The binder covers a compact surface near the N-terminus of Phage Tail Protein X from Pseudovibrio, made of a strand, the loop after it and a helical stretch. All structures here are models, and every gain, loss or unchanged result is computed rather than measured.

Target: MSTKITVTGEGITLDLLLVRVHGWKGQDLITEALSLNPGIAAEGALLTAGREVLIPDMPSETTTTPEPTIDLFG

Starting antibody Fv: VH: QVQLVQSGAEVRKPGASVKVSCKASGDSFSKYAYSWVRQAPGQGLEWMGSIFLALRYIAYAQKFQGRVTITADESTSTAYMELSSLRSEDTAIYYCARAGQDGLTADSWGKGTLVTVSS VL: DIQMTQSPSTLSASIGDRVTITCRASEGIYNLLAWYQQKPGKAPKLLIYKASTLQSGAPSRFSGSGSGTDFTLTISSLQPDDFATYYCQQVLSNPETFGGGTKLEIK

A model of the two together, with the target as the first chain:
């Protein structure tokens, strides 16, 4: 799923918007964000105020489970 | 916890420039963003700009664009803010602050640098 | 620019009171709002980010709520250490504007 954000102000790039919504982890979503917003890369690095941008959700955090795990990772 | 060590107080005449430094202790300087916020005597907080090192991006408040330059030296883990064409109204404490977990809100602050602009 | 209007500008309260401070944005800012505490002669200290997330190390008597344009900082039971000035800040757009501050004084 995704969240729709309308760009406000100036000097906003897609990766900055991802960081504003998701924190530093949002940088990992740049490829998915480009997929969700066809043509956004061709609009230039700076997003125009009023542009609606679909922001991907962060993947769910891995939960600890009682079952044995082959490895532990984040 | 990071410590942000700012340069000492400065006195300048109108029309001069001042450059304030902010040295970050610890690893990972280049993974963070650093903001400059000033506070005139008896007044509130005013955001001046931020440098997002991981994004290679610098944002300035329009009010200061043309007079403020924000830079960083990754080899010394130091952020800088230079304000030119100083006026008496620029007398303030200048804080540097590091963005926290959300990448934008300042969870660590320097102690501030007093800049006094007087004839 | 997004203007941030805090109210009240000054608030008098007694130890043990429940205190609320409000912040209103001139445009919707989602949950991209922070609250800071500042004591005289000291740097601001982050209390709340993303409108409602308590900063690590901040006392649990502080809470934040709201989204869009209307936000509230609440202190559930006022302590002596809480007499300070509080600022909200929006972090959606440049410039990342602060509110004018709310000075919390002892009654």
């Amino acid at each position: 799923m995704s969240t729709k954000i309308t760009v406000t102000g100036e000097g906003i790039t897609l990766d900055l918007l991802l960081v504003r919504v998701h924190g530093w982890k949002g940088q990992d979503l740049i490829t998915e964000a480009l997929s969700l917003n066809p043509g956004i890369a061709a609009e230039g690095a700076l997003l125009t105020a009023g542009r609606e941008v679909l922001i991907p959700d962060m993947p769910s955090e891995t939960t600890t489970t009682p079952e044995p795990t082959i490895d532990l990772f984040g | 916890q990071v410590q942000l060590v700012q340069s000492g107080a400065e006195v300048r005449k109108p029309g001069a420039s001042v450059k304030v430094s902010c040295k970050a202790s610890g690893d990972s300087f280049s993974k963070y963003a650093y903001s400059w916020v000033r506070q005139a005597p008896g007044q509130g907080l005013e955001w001046m700009g931020s440098i997002f090192l991981a994004l290679r991006y610098i944002a300035y408040a329009q009010k200061f664009q043309g007079r403020v330059t924000i830079t960083a030296d990754e080899s010394t883990s130091t952020a800088y803010m230079e304000l030119s064409s100083l006026r008496s109204e620029d007398t303030a404490i200048y804080y540097c602050a590091r963005a926290g977990q959300d990448g934008l809100t300042a969870d660590s602050w320097g102690k501030g640098t007093l800049v006094t602009v007087s004839s | 620019d997004i203007q941030m209007t805090q109210s009240p500008s000054t608030l008098s309260a007694s130890i043990g009171d429940r205190v609320t401070i409000t912040c209103r944005a001139s445009e919707g800012i989602y949950n991209l709002l922070a609250w800071y505490q500042q004591k005289p002669g000291k740097a601001p200290k982050l209390l709340i980010y993303k409108a409602s997330t308590l900063q690590s190390g901040a006392p649990s008597r502080f809470s934040g709520s709201g989204s869009g344009t209307d936000f509230t900082l609440t202190i559930s039971s006022l302590q002596p250490d809480d007499f300070a000035t509080y600022y909200c800040q929006q972090v959606l757009s440049n410039p990342e504007t602060f509110g004018g501050g709310t000075k919390l004084e002892i009654k």

The strand offers T3, I5, T6 and V7, and the loop T8, E10, G11 and I12. The helical part runs from D15 to Q27, mixing hydrophobic side chains with polar and charged ones. Antibody residues are labelled heavy or light and numbered sequentially along each chain, and unlabelled residues are the target's. The parent is the best design so far, initially the starting Fv, which has no reliably modelled binding position.

## Mutant 1: heavy CDR-H2

Heavy L55->F is predicted to weaken binding. It exchanges a branched aliphatic side chain for a larger, flat ring. Neither version docks convincingly, so no contact can explain the drop.

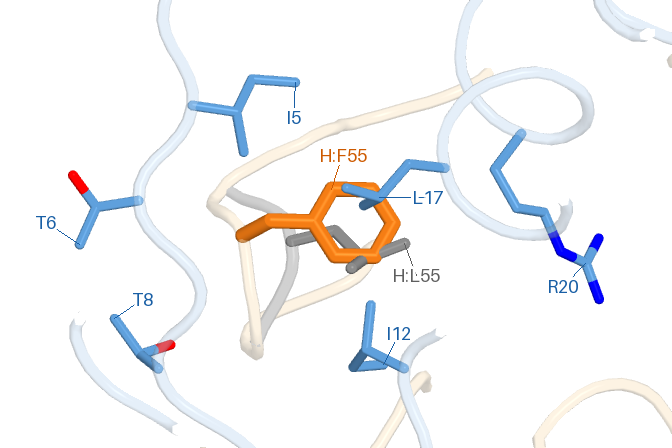
Heavy L55->F near I5, I12, L17 and R20, with the parent laid onto the mutant's pose, the old side chain gray, the new one orange and target residues blue. Throughout, dashed lines are the polar contacts of just the one model drawn; the description keeps to bonds found in a majority of the models.

## Mutant 2: CDR-H3 and CDR-L3

With heavy Q101->E + light V91->S + light S93->A, predicted binding is far stronger, and a defined pose emerges. Light S91 hydrogen-bonds to R20 through its backbone, light A93 rests against T8, and heavy E101 only grazes W24.

Smaller side chains may let CDR-L3 settle close to the target, though the three effects cannot be separated. This mutant becomes the parent.

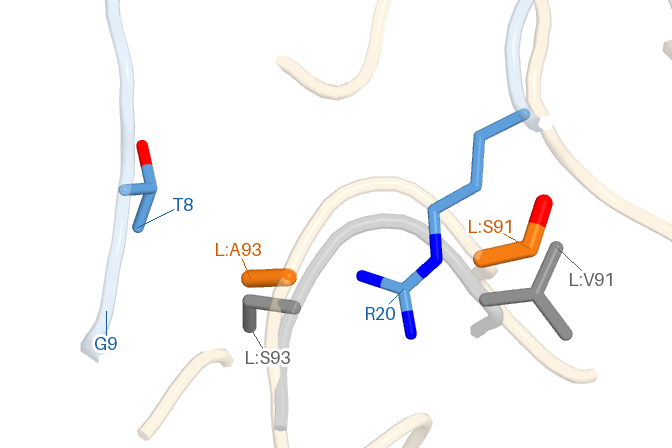
Light S93->A and light V91->S beside T8, G9 and R20.

## Mutant 3: heavy position 55

On the new parent, heavy L55->F is expected to reduce affinity sharply. The leucine nestles among D15, L16, V19 and Q27, whereas the phenylalanine version has no dependable pose. A rigid ring probably fits this part of the helical surface less well. The leucine stays.

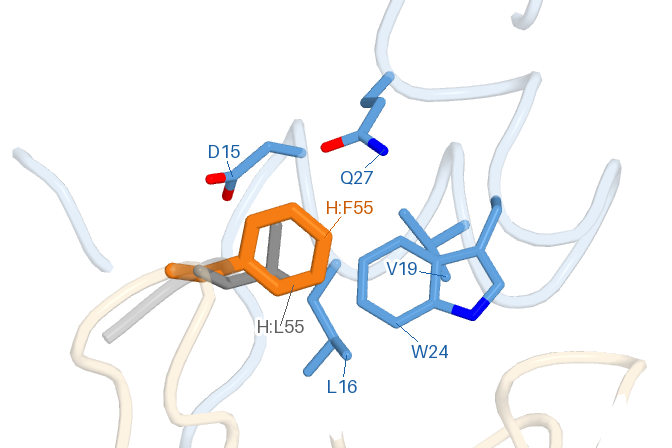
Heavy L55->F with D15, L16, V19, W24 and Q27.

## Mutant 4: CDR-H3, CDR-L2 and CDR-L3

The modelled interface deteriorates badly with heavy G103->D + light K50->V + light L92->T, and the docking becomes uncertain. In the parent, heavy G103 skims V19, G23 and W24, light K50 hydrogen-bonds to the V21 backbone, and the backbone of light L92 bonds to R20.

Aspartate brings charge to a largely nonpolar spot, valine cannot replace lysine's hydrogen bond, and threonine branches right beside the backbone. Any of these could contribute, and none is kept.

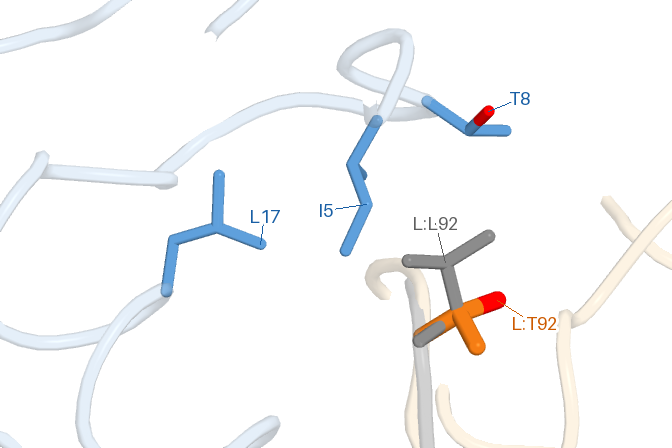
Light L92->T near I5, T8 and L17, with the mutant laid onto the parent's pose.

## Mutant 5: the heavy CDRs

Predicted affinity rises with heavy A33->V + heavy Y57->H + heavy G103->S. Heavy V33 lies against W24, as the alanine did. Heavy H57 keeps the tyrosine's hydrogen bond to the G11 backbone and its packing on L16, but no longer packs against G11 or T13. Heavy S103 just brushes G23.

W24 gains a backbone hydrogen bond from heavy K31 and packing from heavy A54 and heavy L55. Three hydrogen bonds go: heavy G100 to W24, light Y30 to T6 and light K50 to V21. Closer enclosure of the tryptophan plausibly outweighs these losses, though no single mutation can be credited. All three carry forward.

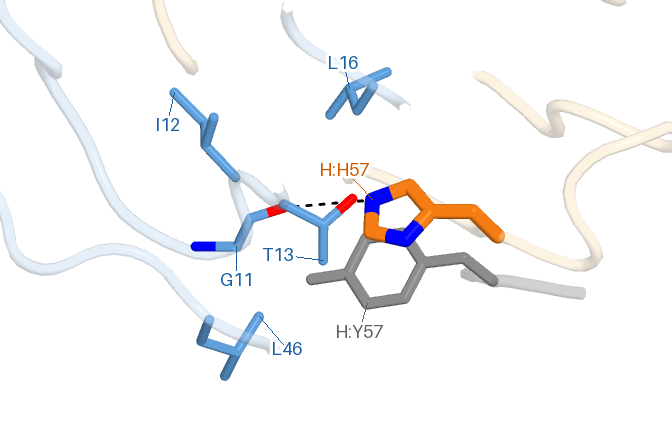
Heavy Y57->H among G11, I12, T13 and L16.

## Mutant 6: CDR-H1, CDR-L2 and CDR-L3

Heavy S28->R + light K50->R + light E96->S is predicted to weaken binding greatly, leaving no trustworthy pose. In the parent, heavy S28 has no consistent partner and light K50 only grazes V21 and H22, but light E96 packs against R20 and forms a salt bridge with it.

Serine is too short and lacks the charge to do the same, making that lost pairing the likeliest cause, although the two arginines may share the blame. The parent stands.

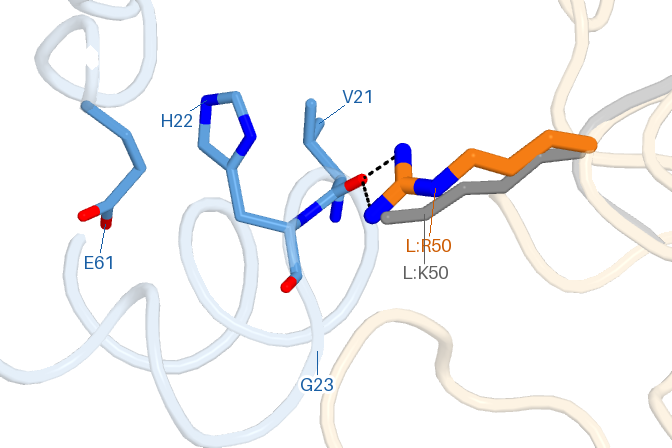
Light K50->R near V21, H22, G23 and E61.

## Mutant 7: CDR-H2, CDR-L1 and CDR-L3

Predicted binding is weaker for heavy A59->W + light E27->L + light S91->D. Heavy W59 reaches L16, where the alanine only skimmed R20. Light D91 keeps the backbone bond to R20 and adds a salt bridge, while light L27 gives up glutamate's hydrogen bond to T8 for a glancing touch.

The heavy chain also rearranges. Heavy K31 trades its bond to W24 for packing, heavy V33 leaves W24, heavy F52 moves from L16 to V19, and heavy H57 gains a bond to T13. The extra salt bridge apparently cannot offset the disruption, and the set is dropped.

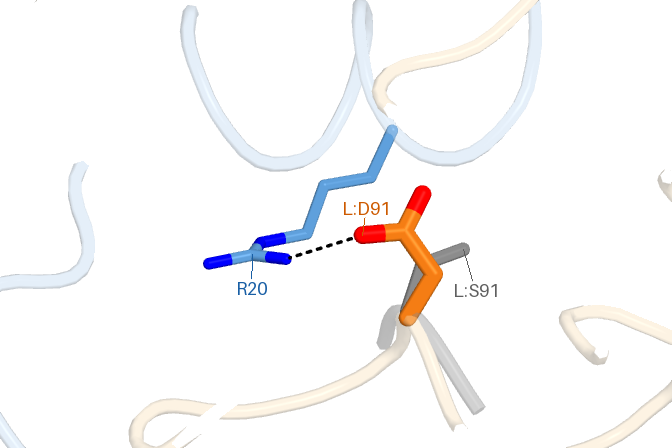
Light S91->D beside R20.

## Mutant 8: CDR-H2, CDR-H3 and CDR-L3

Heavy F52->L + heavy L104->F + light L92->T brings a large fall in predicted affinity. Heavy L52 still meets L16, but heavy F104 contacts V19 and R20 instead of the leucine's V19, G23 and W24. Light T92 keeps the backbone bond to R20 and loses I5.

Light K50 regains its bond to V21, yet heavy L55 leaves L16 and light Y30 leaves I5. Thinner hydrophobic packing on both helix and strand probably explains the result, so the parent is retained.

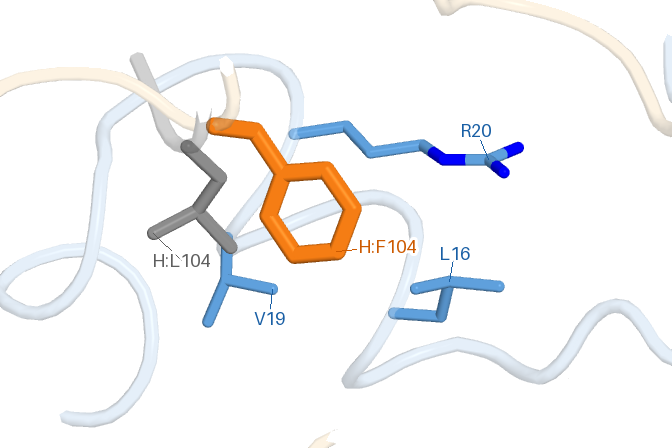
Heavy L104->F near L16, V19 and R20, with the parent laid onto the mutant's pose.

## Mutant 9: light position 32

Light L32->Y alone is expected to reduce affinity severely. The leucine sits against R20 and V21, and with tyrosine the Fv finds no convincing position. There seems to be too little room for an aromatic ring beside these two residues. Leucine is kept.

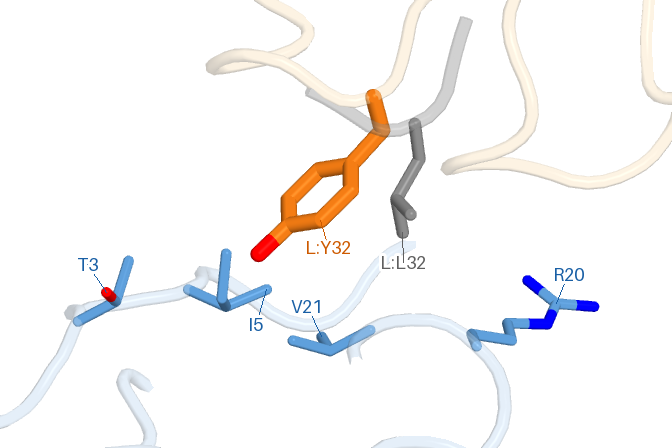
Light L32->Y with T3, I5, R20 and V21.

## Mutant 10: light position 27

The modelled interface improves with light E27->F. Glutamate's hydrogen bond to T8 is replaced by packing against both T6 and T8, while heavy H57 loses its bond to G11 and light L92 its contact with I5.

Threonines carry methyl groups as well as hydroxyls, and a broad ring can lie across two of them. The leucine in mutant 7 hardly reached T8, which suggests that shape matters as well as hydrophobicity. This mutant is the new parent.

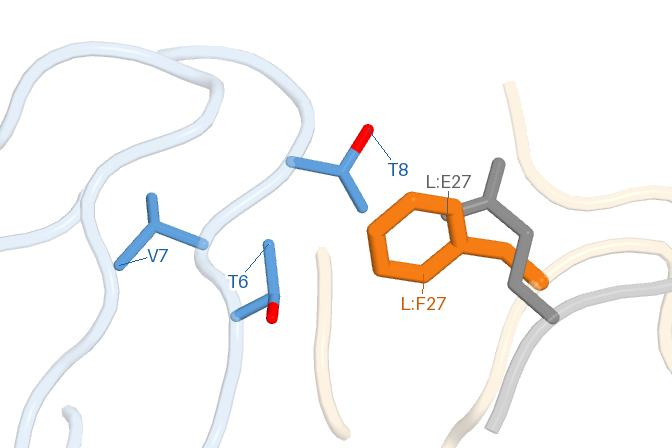
Light E27->F alongside T6, V7 and T8.

## Mutant 11: CDR-H2 and CDR-L3

For heavy F52->T + light L92->S + light N94->E, predicted binding is much weaker. Heavy T52 scarcely reaches L16, which the phenylalanine covered, and light S92 loses the backbone bond to R20. Light E94 packs on R20 and forms a salt bridge, but gives up asparagine's hydrogen bonds to R20 and the E10 backbone.

The pose moves, separating heavy A54 from W24, heavy L55 from Q27 and heavy L104 from V19. A new charge pair seems a poor exchange for so much close fit, and the parent is unchanged.

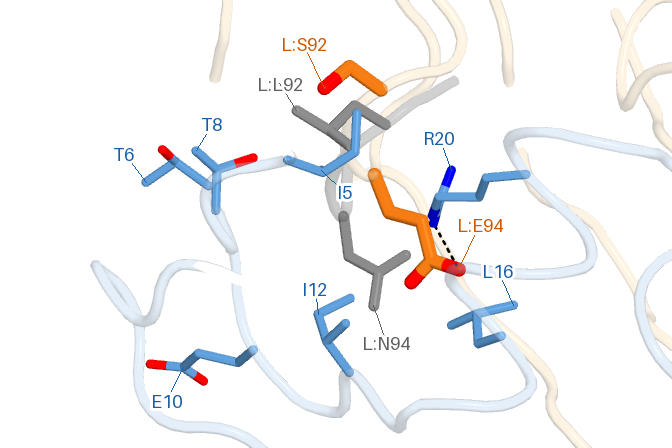
Light N94->E and light L92->S near I5, T8, E10 and R20.

## Mutant 12: CDR-H1, CDR-L1 and CDR-L3

Predicted affinity falls steeply with heavy Y32->F + light L32->F + light S91->G. Heavy F32 loses the tyrosine's faint touch on W24. Light F32 holds V21 but not R20, and light G91 no longer bonds to R20.

Heavy H57 recovers its G11 bond, but heavy A54 leaves W24, light F27 leaves T6 and light Y30 leaves T3. The ring at light 32 and a more flexible glycine may both loosen the hold on R20. The mutations are discarded.

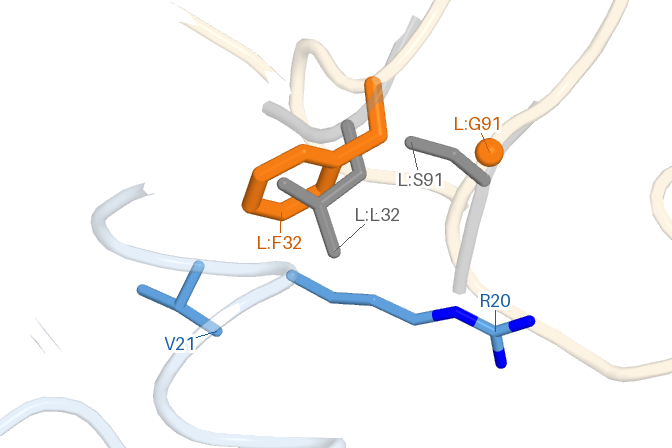
Light L32->F and light S91->G beside R20 and V21.

## Mutant 13: heavy position 55

Heavy L55->F on the current parent is predicted to weaken binding. The ring keeps the leucine's contacts with D15, L16, W24 and Q27 and adds V19, but heavy H57 comes off L16. The extra bulk may displace that neighbour. Leucine remains, having been favored in all three backgrounds.

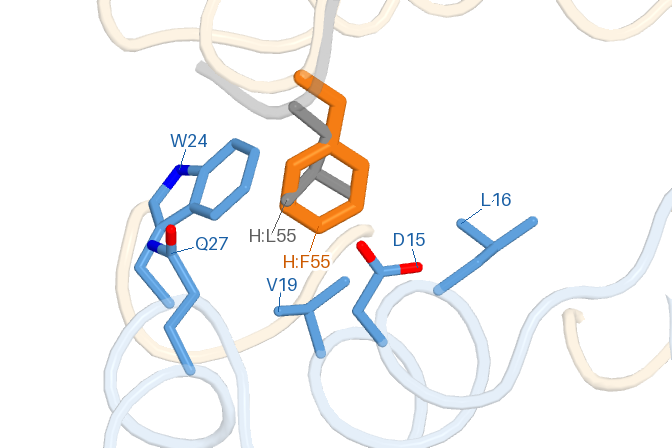
Heavy L55->F among D15, L16, V19, W24 and Q27.

## Mutant 14: light position 30

With light Y30->R, the modelled interface deteriorates. Tyrosine spans T3, I5 and V21, linking strand and helix, while arginine reaches only T3 and I5. Light F27 also loses T8, although heavy H57 regains G11 and light L92 regains I5. A flexible, charged chain probably covers this uncharged patch less well than a ring, so tyrosine stays.

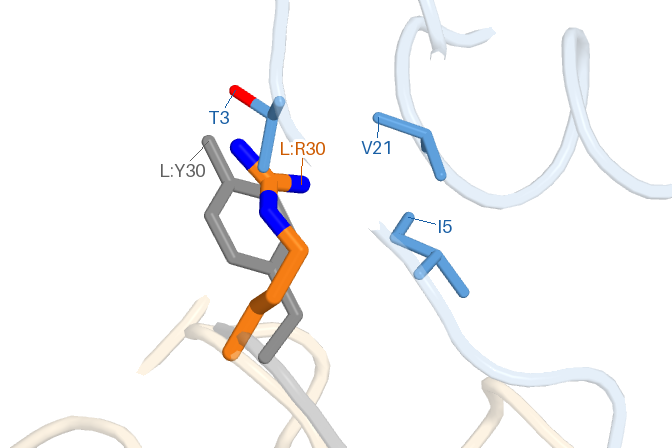
Light Y30->R near T3, I5 and V21.

## Mutant 15: heavy position 32

Heavy Y32->F leaves predicted binding essentially unchanged. Either ring only brushes W24, so the hydroxyl appears dispensable and the parent is kept. This suggests that the loss in mutant 12 comes mainly from its light-chain mutations.

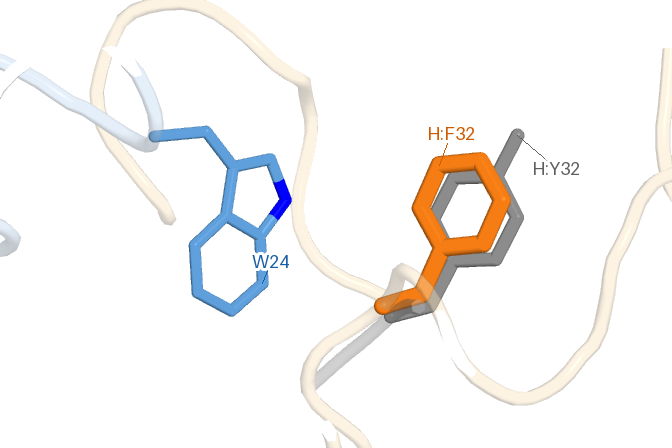
Heavy Y32->F beside W24.

## Mutant 16: heavy position 30

Heavy S30->V makes no appreciable difference to expected affinity. Neither residue holds a lasting contact with the target, so the added hydrophobic surface has nothing to cover. Serine remains.

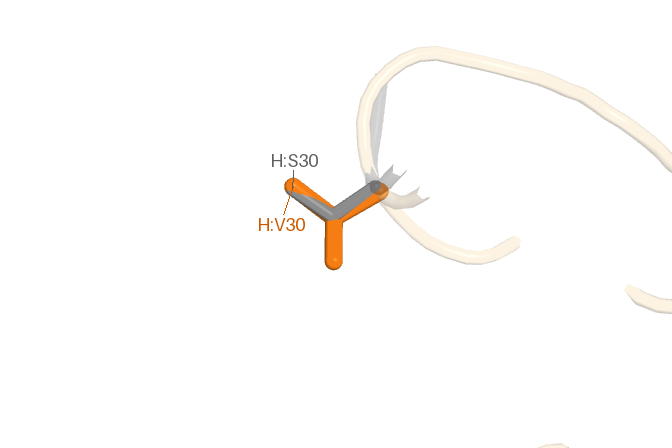
Heavy S30->V, with no target residue close enough to be drawn.

## Mutant 17: CDR-H1, CDR-H3 and CDR-L1

Heavy Y32->F + heavy L104->D + light L32->F is expected to reduce affinity greatly. Heavy D104 abandons the leucine's V19, G23 and W24 contacts for packing and a salt bridge with R20. In a shifted pose, heavy F32 presses against W24 and light F32 adds I5 to R20 and V21.

Heavy K31 gains packing on W24, heavy F52 gains V19 and light Y30 bonds to the T6 backbone. However, heavy A54 loses W24, heavy L55 loses Q27 and light F27 loses T6. As heavy Y32->F alone is neutral, the lost heavy leucine and the ring at light 32 are the likelier causes. The set is not kept.

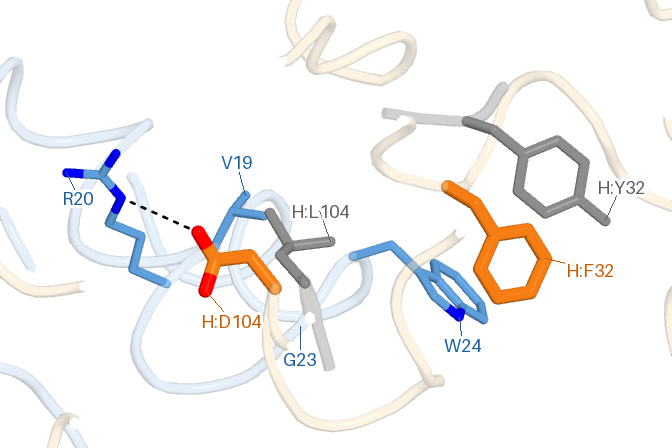
Heavy L104->D and heavy Y32->F with V19, R20, G23 and W24.

## The resulting design

Mutant 10 is the best overall, carrying heavy A33->V + heavy Y57->H + heavy Q101->E + heavy G103->S + light E27->F + light V91->S + light S93->A. Its predicted binding is far stronger than that of the starting Fv, and its interface is modelled with moderate confidence.

Its sequences: VH: QVQLVQSGAEVRKPGASVKVSCKASGDSFSKYVYSWVRQAPGQGLEWMGSIFLALRHIAYAQKFQGRVTITADESTSTAYMELSSLRSEDTAIYYCARAGEDSLTADSWGKGTLVTVSS VL: DIQMTQSPSTLSASIGDRVTITCRASFGIYNLLAWYQQKPGKAPKLLIYKASTLQSGAPSRFSGSGSGTDFTLTISSLQPDDFATYYCQQSLANPETFGGGTKLEIK

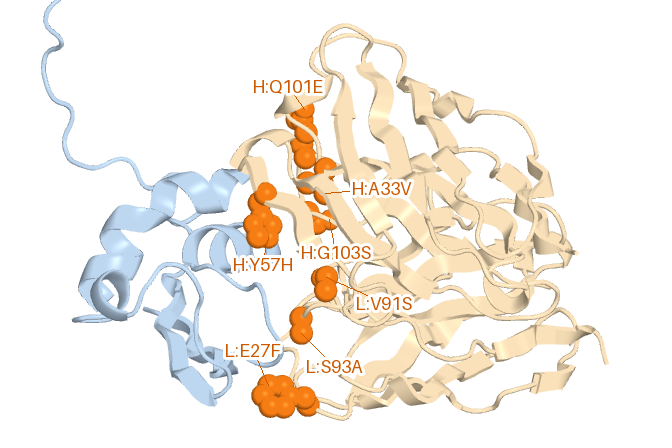
The whole final complex, with the target pale blue, the binder pale orange and side chains that differ from the start as orange spheres.

## What this target wants

The predictions favor a polar network around R20, built from the backbones of light S91 and light L92, a salt bridge from light E96 and a hydrogen bond from light N94, which also reaches the E10 backbone. Mutants that add an acid at light 91, light 94 or heavy 104 all form another salt bridge and all fare worse, though each carries other mutations.

On the helical surface, the models favor snug, mostly nonpolar packing. Heavy V33, heavy A54, heavy L55 and heavy L104 surround W24, with a backbone bond from heavy K31, while heavy F52, heavy L55 and heavy H57 cover L16. Along the strand and loop, they favor aromatic rings at light 27, over T6 and T8, and at light 30, over T3, I5 and V21, with the small light A93 against T8.

The predictions argue most directly against rings in place of the leucines at heavy 55 and light 32, and against arginine at light 30. Replacing heavy L104, heavy F52, light L92 or light E96 looks risky, on evidence from combined mutations only. The peripheral heavy positions 30 and 32 tolerate the substitutions tried but show no predicted gain.